Design review of an antibody Fv against a cupin protein

This site on the cupin type-2 domain-containing protein from Actinomycetota posed a problem of mixed chemistry. It set aromatic and aliphatic side chains among charged residues and exposed backbone, so a binder had to cover greasy surface without stranding polar groups away from water.

Target sequence: MTDSGPWTVRNLREIDDAAAGHGFGEIQEARFASKELEATRTGLSLQRIKPDRSSAFAHRHREAEEIYVVLSGSGHAHLDGETIELRPLDALRVAPAVVRSFAAGPDGLELLALGAAHPGDAELIPPAG

Starting Fv: VH: EVKLLESGPGLVAPSESLSITCTISGFKVTHYGVSWIRQPPGKGLEWLGVIWTNGETVFNSLFKSRLSITRDNSKSQVFLEMDSLQTDDTAMYYCAKDDEYLPAAYWGQGTSVTVSS VL: EIVMTQSPKFMSTSIGDRVNITCKATQNANIQVTWYQQKPGQSPQALIFLATYRATGVPARFTGSGSGTDFTLTINNVKSEDLADYFCLQSNSRERTFGSGTKLEIK

The two are predicted to dock like this:
């Protein structure tokens, strides 16, 4: 698709879970909204860590700064060895090189992840112990 | 259901060009990348290149000067072109669905290309 | 370019055995290693992604381990249907590279 109109509307919960059908789908969900919105400059995803689970992997970026916004639930972020408690509507800015992962409380942890679009920018790293 | 189907010429003379079409259903080429891989008879797999969702291409550096990957999003087709074929380019050629979590997760059945005079 | 040195090239084993196939990367590949099985006459199929996570429908006797430069595919309790070629792929760099492959045969 080379051109969409000047806007696109999608419900994020109706976007397919990219983690489904992979072994880590039992741990987390990932919905890559930028694809469905046909966005070319903005990265957006809806992420969910299932109740009492931790991220299947940690990651960092080569270029992109990311911002995470907690939509629901509770848990914490692990950021280069530091632990930060998260609550709904907390916004978390993470510099590219920081290794980040998340752990969910009993109700799970649902996040938006936003950043400049850079295909292939992520480095996927063993999860924090 | 994800499906990829390669269609190519079968037989190509040396020094000629190869063109293979990958016809796709079950996903959009603007949502997932498409990789090309080949396998010479009795040998291992060689990654050739990929076209990503934004149209960016990345090629195996050994083949880069001879390769082109393009697509037609409206027809759900991806095209591999390779120039200056030699007999050692004889192989089964595959296209595959790709993303950063599961590279080459779904493969086509492949198309056999023989380079012979 | 990250070179994946895969070993062994050939392995002959018995039903019920445990088999280890290794890939060693010349540079850090983090966890971005995928294992494929190719049965005779078929296209490759993914077994393990992100070094350790089984693809849907893959039996639990297949496990992946490792990170960084050393990666292992383990087949526990080998069955006759495991007769195949096995390949690793690193995708940590933009240019991807396969290991050379391992042919597994059943005695």
């Amino acid at each position: 698709m080379t051109d969409s109109g000047p806007w696109t509307v999608r419900n994020l919960r109706e976007i397919d879970d990219a983690a489904a059908g992979h072994g880590f789908g039992e741990i987390q969900e990932a919905r890559f909204a930028s694809k469905e919105l046909e966005a070319t400059r903005t990265g957006l995803s809806l992420q969910r860590i299932k109740p009492d689970r931790s991220s299947a992997f940690a990651h960092r970026h080569r270029e992109a700064e990311e911002i995470y916004v907690v939509l629901s639930g509770s848990g914490h972020a692990h950021l280069d060895g530091e632990t930060i408690e998260l609550r709904p509507l907390d916004a978390l800015r993470v510099a590219p090189a920081v290794v980040r992962s998340f752990a969910a409380g009993p109700d799970g942890l649902e996040l938006l992840a936003l950043g400049a679009a850079h295909p292939g920018d992520a480095e996927l790293i063993p999860p924090a112990g | 259901e994800v499906k990829l189907l390669e269609s190519g010429p079968g037989l190509v003379a040396p020094s000629e060009s190869l063109s293979i079409t990958c016809t796709i259903s079950g996903f959009k080429v603007t949502h997932y990348g498409v990789s090309w891989i080949r396998q010479p008879p009795g040998k291992g797999l060689e990654w050739l290149g990929v076209i990503w969702t934004n149209g960016e291409t990345v090629f195996n550096s050994l083949f880069k000067s001879r390769l082109s990957i393009t697509r037609d999003n409206s027809k759900s087709q991806v095209f591999l072109e390779m120039d200056s074929l030699q007999t050692d380019d004889t192989a089964m050629y595959y296209c595959a669905k790709d993303d950063e979590y599961l590279p080459a997760a779904y493969w086509g059945q492949g198309t056999s290309v023989t380079v012979s005079s | 370019e990250i070179v994946m040195t895969q070993s062994p090239k050939f392995m002959s084993t018995s039903i019920g055995d445990r088999v280890n196939i290794t890939c060693k990367a010349t540079q850090n590949a983090n966890i971005q290693v995928t294992w494929y099985q190719q049965k005779p006459g078929q296209s490759p199929q993914a077994l393990i992604f992100l070094a350790t996570y089984r693809a849907t429908g893959v039996p639990a006797r297949f496990t992946g381990s490792g990170s960084g430069t050393d990666f292992t595919l383990t087949i526990n309790n080998v069955k006759s249907e495991d007769l195949a070629d096995y390949f690793c792929l690193q995708s940590n760099s933009r240019e991807r590279t396969f290991g050379s492959g391992t042919k597994l045969e059943i005695k």

All structures and outcomes were computed rather than measured, with each effect judged by comparing predicted interfaces. Numbering is sequential along each chain. Binder residues carry the prefix VH or VL, and unprefixed residues belong to the target. Each variant was made from the incumbent, the best design at that point, and compared with it.

The outcome of VH E100N, in CDR-H3, was a predicted loss of binding. The glutamate had only grazed G120, A122 and L124, yet with asparagine the complex could not be modelled with confidence. The mutation removed a negative charge and shortened the side chain. Either might have mattered, but such faint contacts did not explain the loss.

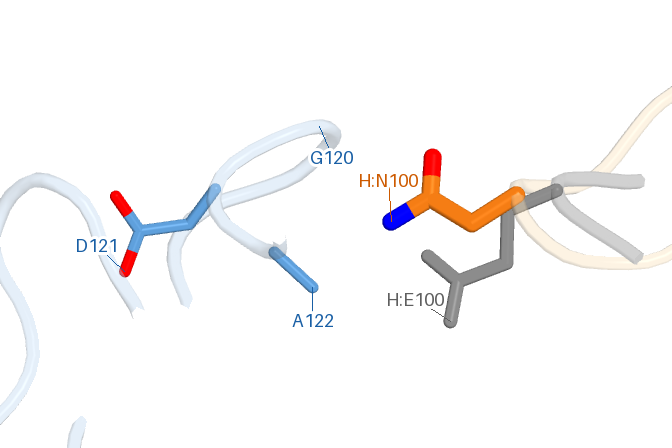
VH E100N is shown with the old side chain in gray, the new one in orange, and target G120, D121 and A122 in blue. Here and below, any dashes link polar atoms that lie close in one sampled model; some don't hold up in repeat predictions, and the text doesn't count them.

Against the incumbent, the variant combining VH Y101R in CDR-H3 with VL N30S in CDR-L1 lost heavily on predicted affinity. The tyrosine had rested against F32, F57 and L124, while the asparagine had skimmed E123, L124 and I125. No reliable binding arrangement emerged for the variant. Placing a charge against hydrophobic side chains was the likelier cause, although the mutations were not tested separately.

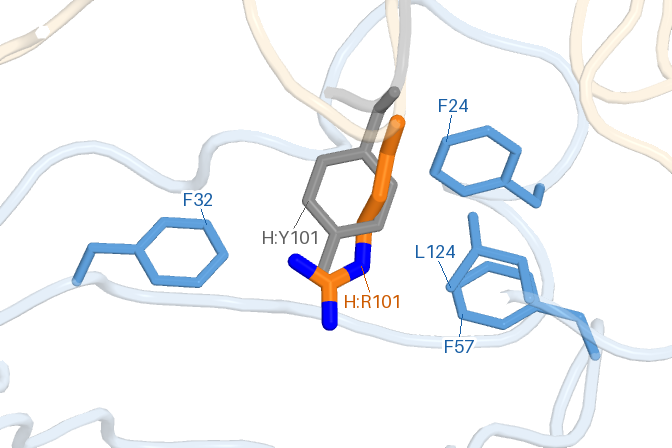
VH Y101R is shown with target F24, F32, F57 and L124.

With VL A55Y engineered into CDR-L2, the target was predicted to find the Fv an essentially unchanged partner. The alanine had just reached G21, and the tyrosine made no consistent contact, so its added surface apparently went unused. Elsewhere, VH E100 gained a hydrogen bond to the G120 backbone and VL Q32 met E123, while the VH H31 backbone lost its bond to K35. The mutation was not kept.

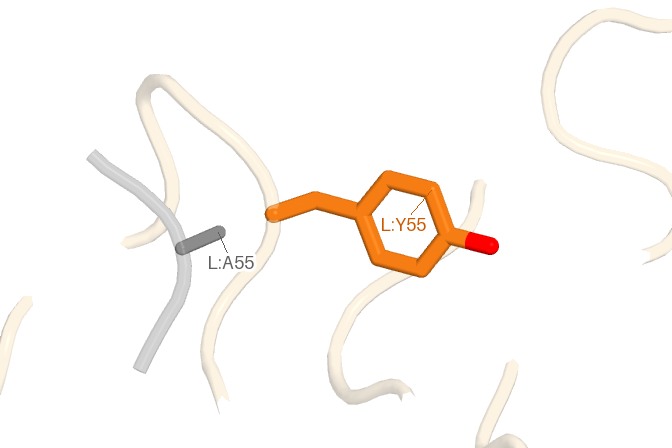
VL A55Y is shown with no target residue close enough to be drawn.

The outcome of VH Y32R in CDR-H1 together with VL I31V in CDR-L1 was a large loss of predicted binding. The tyrosine had been marginal, brushing K35. The isoleucine had nestled among F57, L124, I125 and P126, with its backbone hydrogen-bonded to that of L124. The variant could not be placed confidently on the target. Valine may have underfilled the hydrophobic patch, or arginine may have been repelled by K35, and the pairing left both possibilities open.

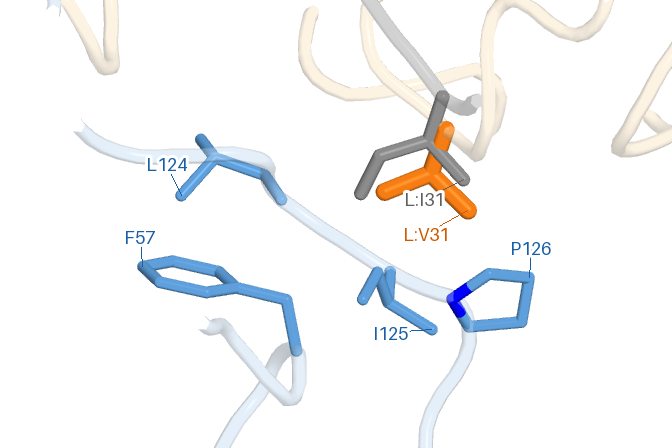
VL I31V is shown with target F57, L124, I125 and P126.

Against the incumbent, the VL L50W variant lost on modelled affinity. This CDR-L2 leucine had lain against F24 and F57. Tryptophan retained both and extended to A56 and L124, while VH E100 gained a hydrogen bond to the G120 backbone. The contacts therefore did not account for the result. Perhaps the rigid indole fitted less comfortably than leucine despite touching more of the target.

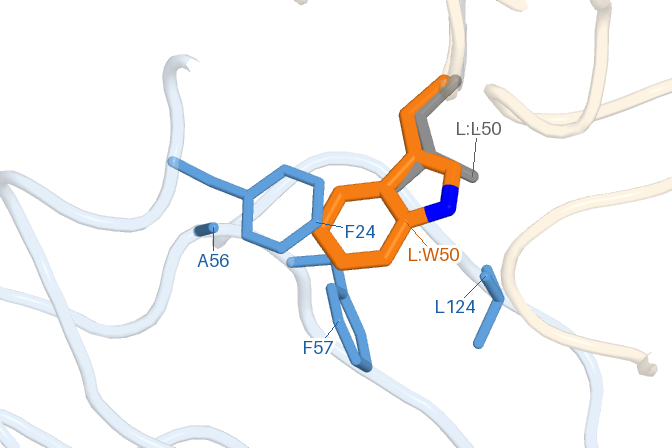
VL L50W is shown with target F24, A56, F57 and L124.

With VH T53Y built into CDR-H2, the Fv was predicted to be a far tighter partner. Threonine had made no lasting contact, whereas tyrosine reached K35 and P119. An aromatic ring suits both the hydrocarbon stem of a lysine and the face of a proline, which probably gave this loop a foothold. The Fv also shifted on the target, bringing VH W52 against G120 and letting VH N54 hydrogen-bond to the T40 backbone. In exchange, the VH H31 backbone lost its bond to K35, VH Y101 left L124, and VH L102 left H22. This variant became the incumbent.

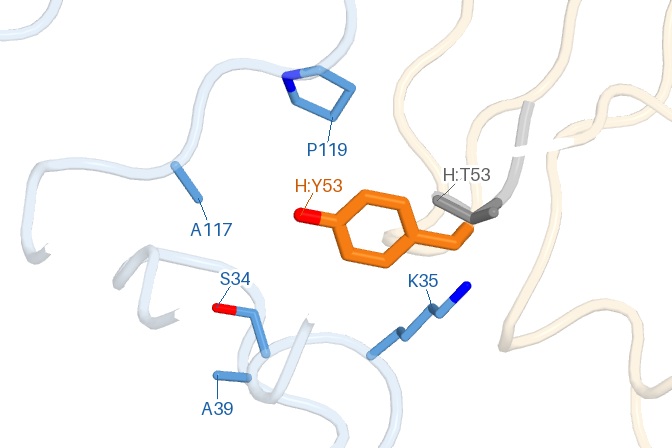
VH T53Y is shown with target S34, K35, A39, A117 and P119.

The outcome of VH Y32A was a gain in predicted binding. The CDR-H1 tyrosine had only brushed K35, and alanine had no regular contact with the target, so no new interaction explained the gain. One possibility was that removing a bulky ring left more room around K35, where VH Y53 now sat. The mutation was carried forward alongside VH T53Y.

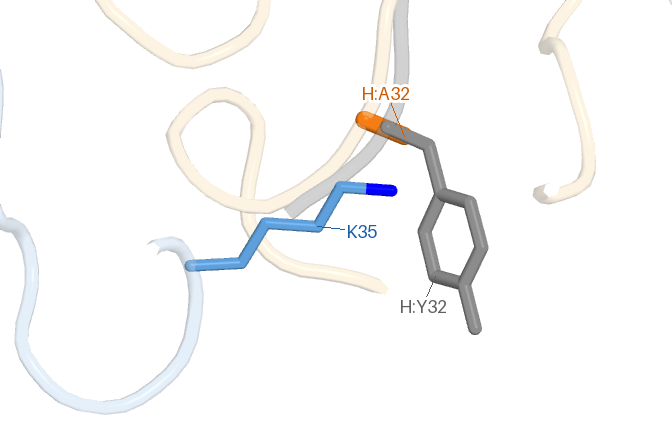
VH Y32A is shown with target K35.

Against that incumbent, the variant pairing VH Y53V with VL N92Y in CDR-L3 lost on predicted affinity. VH Y53 had covered S34, K35 and P119, but valine scarcely reached P119, and the neighbouring VH W52 and VH N54 lost their holds on G120 and T40, respectively. VL Y92 kept the backbone hydrogen bond to R62 and added contact with E123. VH Y101 also met A30, and CDR-L2 gained hydrogen bonds to the backbones of A56 and G23. The loosening of CDR-H2 plausibly outweighed these additions, though neither mutation was isolated.

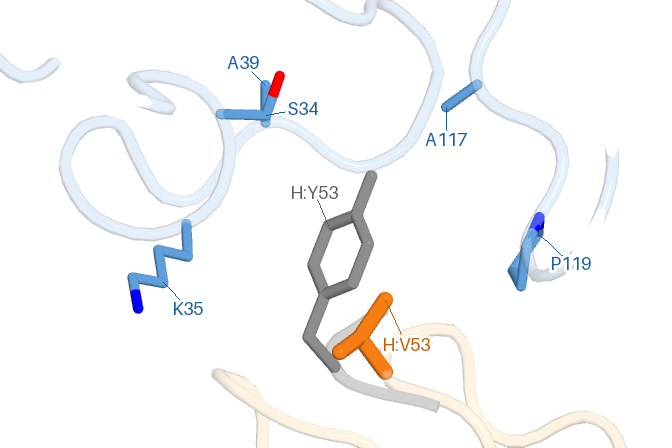
VH Y53V is shown with target S34, K35, A39, A117 and P119.

With VL N30L in CDR-L1, the target was expected to find the Fv a far looser partner. Asparagine had leaned on I125, and leucine kept that contact while adding E123, so the contacts alone did not explain so large a drop. A bulky nonpolar group may have shielded the E123 carboxylate from water without offering it a hydrogen bond, or crowded the loop against the target strand.

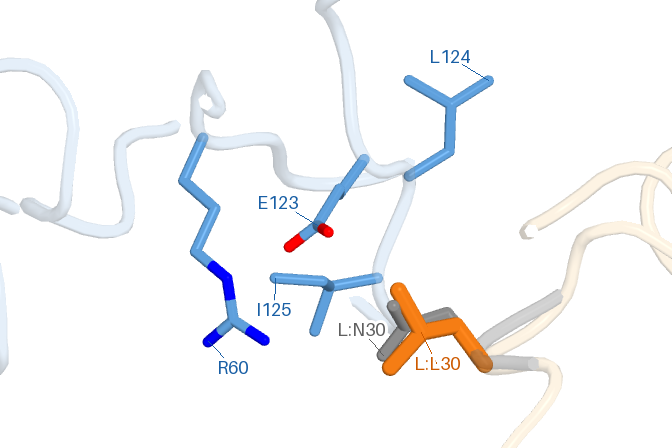
VL N30L is shown with target R60, E123, L124 and I125.

The outcome of VH Y53F was a loss of computed binding. Phenylalanine stayed against K35 and P119 but no longer engaged S34. Because the mutation removed only the hydroxyl, it suggested that the polar tip of tyrosine contributed something beyond the ring, perhaps reach toward S34. No hydrogen bond from that hydroxyl had been identified.

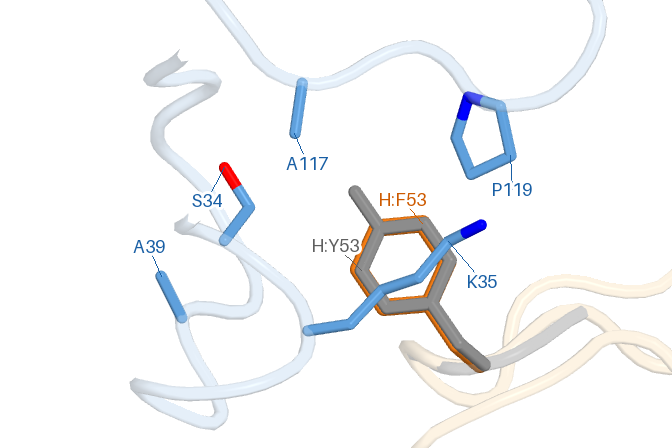
VH Y53F is shown with target S34, K35, A39, A117 and P119.

Against the incumbent, the variant carrying VH N54R in CDR-H2 and VL Q32Y in CDR-L1 lost by a wide margin on predicted affinity. Both original amides had hydrogen-bonded to target backbone, VH N54 at T40 and VL Q32 at L124, and the asparagine had also lain against P119. The variant yielded no trustworthy complex. Such bonds demand precise distance and direction, which the larger replacements may have failed to supply, but the loss could not be assigned to either one.

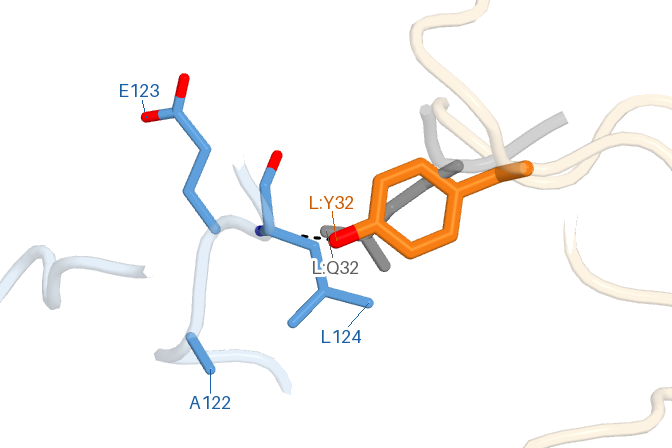
VL Q32Y is shown with target A122, E123 and L124.

With VH Y53E engineered in, the Fv was modelled as a much looser partner. Where tyrosine had spanned S34, K35 and P119, glutamate made only glancing contact with K35. VH N54 came away from T40, and a salt bridge that VH E100 had by then formed with K35 disappeared. Putting an acid near the lysine thus produced no new ion pair, and it probably cost the flat surface that had seated the loop.

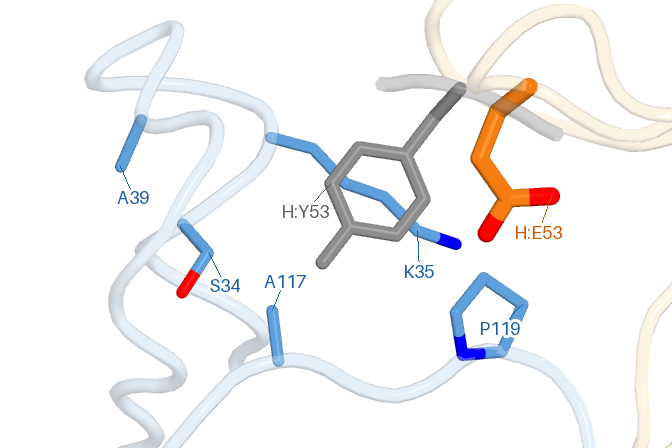
VH Y53E is shown with target S34, K35, A39, A117 and P119.

The outcome of VH E100D together with VL N30G was a predicted gain in binding. Aspartate preserved the glutamate's contacts with A18 and F32 and its salt bridge to K35, delivering the same charge on a shorter side chain. Glycine gave up the contact with I125 and only skimmed L124, while the framework residue VL S67 met P126 and VL N92 met E123. Removing the side chain may have let VL settle closer, but the credit belonged to the pair. Both mutations entered the incumbent.

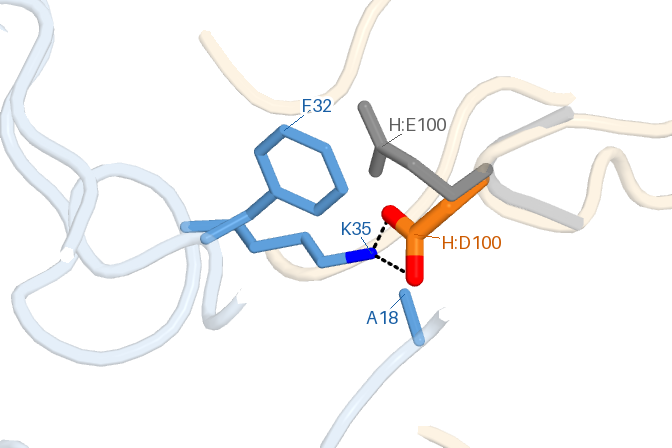
VH E100D is shown with target A18, F32 and K35.

Against the updated incumbent, the VL L50R variant lost on computed affinity. Leucine had sat against F24, F57 and L124, and arginine exchanged these for a hydrogen bond to the H22 backbone. The effects spread into VH. New hydrogen bonds joined VH H31 to K35 and VH D100 to G120, and VH Y101 met H22, but VH T30 lost E38, VH Y53 lost S34, and VH D100 lost A18. The new polar contacts apparently did not repay the loss of hydrophobic packing.

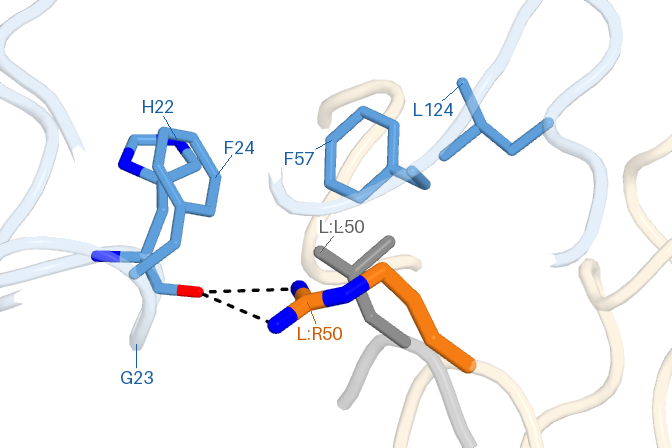
VL L50R is shown with target H22, G23, F24, F57 and L124.

With VH K28E in CDR-H1 and VH N54D in CDR-H2, the target was predicted to find the Fv a far looser partner. The lysine had lightly touched E38, whereas glutamate made no persistent contact. Aspartate remained against T40 and P119 but lacked the hydrogen bond to the T40 backbone, consistent with a carboxylate's inability to donate one as an amide does. Repulsion between VH E28 and E38 could also have contributed, and the two effects were not separated.

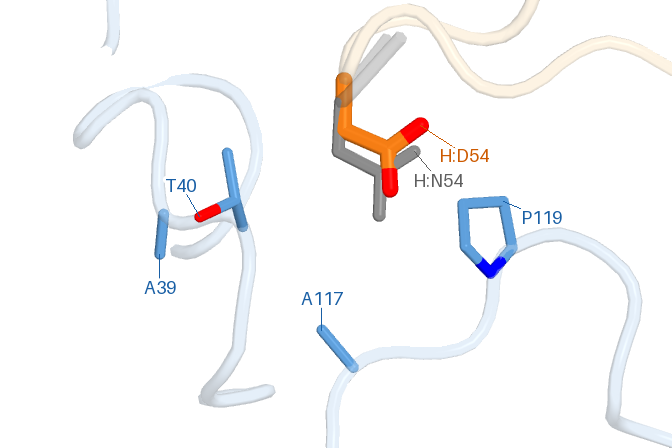
VH N54D is shown with target A39, T40, A117 and P119.

The outcome of VH Y53I combined with VL R94S in CDR-L3 was a large loss of modelled binding. Isoleucine retained K35 but not S34 or P119, and the hydrogen bonds from VH T30 to E38 and VH N54 to T40 were lost. The arginine had only grazed R62 and P119, and serine held no contact. A branched aliphatic side chain seemed a poor substitute for the ring, as with valine, although the VL mutation may have shared responsibility.

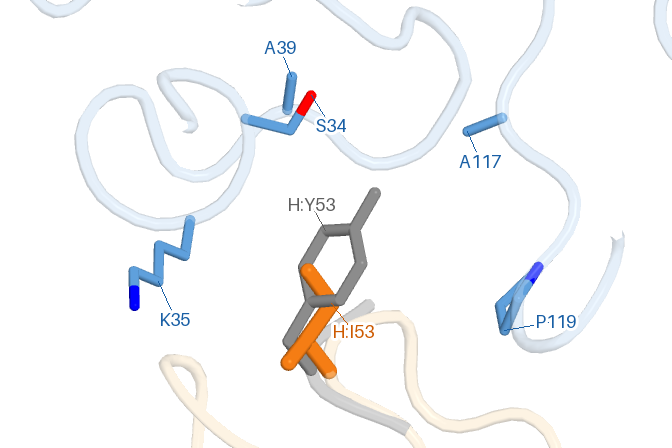
VH Y53I is shown with target S34, K35, A39, A117 and P119.

The best design overall carried VH Y32A, VH T53Y, VH E100D and VL N30G. It was predicted to bind far better than the starting Fv, and its interface was modelled with confidence.

Final Fv: VH: EVKLLESGPGLVAPSESLSITCTISGFKVTHAGVSWIRQPPGKGLEWLGVIWYNGETVFNSLFKSRLSITRDNSKSQVFLEMDSLQTDDTAMYYCAKDDDYLPAAYWGQGTSVTVSS VL: EIVMTQSPKFMSTSIGDRVNITCKATQNAGIQVTWYQQKPGQSPQALIFLATYRATGVPARFTGSGSGTDFTLTINNVKSEDLADYFCLQSNSRERTFGSGTKLEIK

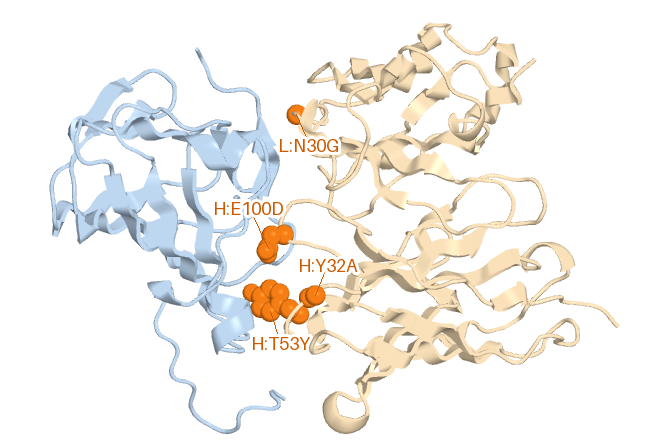
The whole final complex is shown with the target in pale blue, the binder in pale orange, and the side chains that differ from the start as orange spheres.

Taken together, the predictions favored hydrophobic cover for the patch formed by F24, F32, F57 and L124, supplied by aromatic VH Y101 and aliphatic VL I31 and VL L50. Leucine at VL 50 outperformed both tryptophan and arginine. Over S34, K35 and P119 they favored tyrosine at VH 53, the source of the largest predicted gain. Phenylalanine fell short there, as did every variant with an acidic or branched replacement.

Around these anchors, the favored design had an acid at VH 100 paired with K35, and hydrogen bonds from VH T30 and VH H31 to E38. Amides at VH 54 and VL 32 bonded to target backbone, in the final complex at T40 and A122. Small residues suited the margins, with alanine at VH 32 and, on the evidence of a paired mutation, glycine at VL 30. The predictions argued against charge on the hydrophobic patch, leucine at VL 30 and, less directly, replacing the backbone-binding amides. They also gave no reason to prefer a larger side chain merely because it touched more of the target.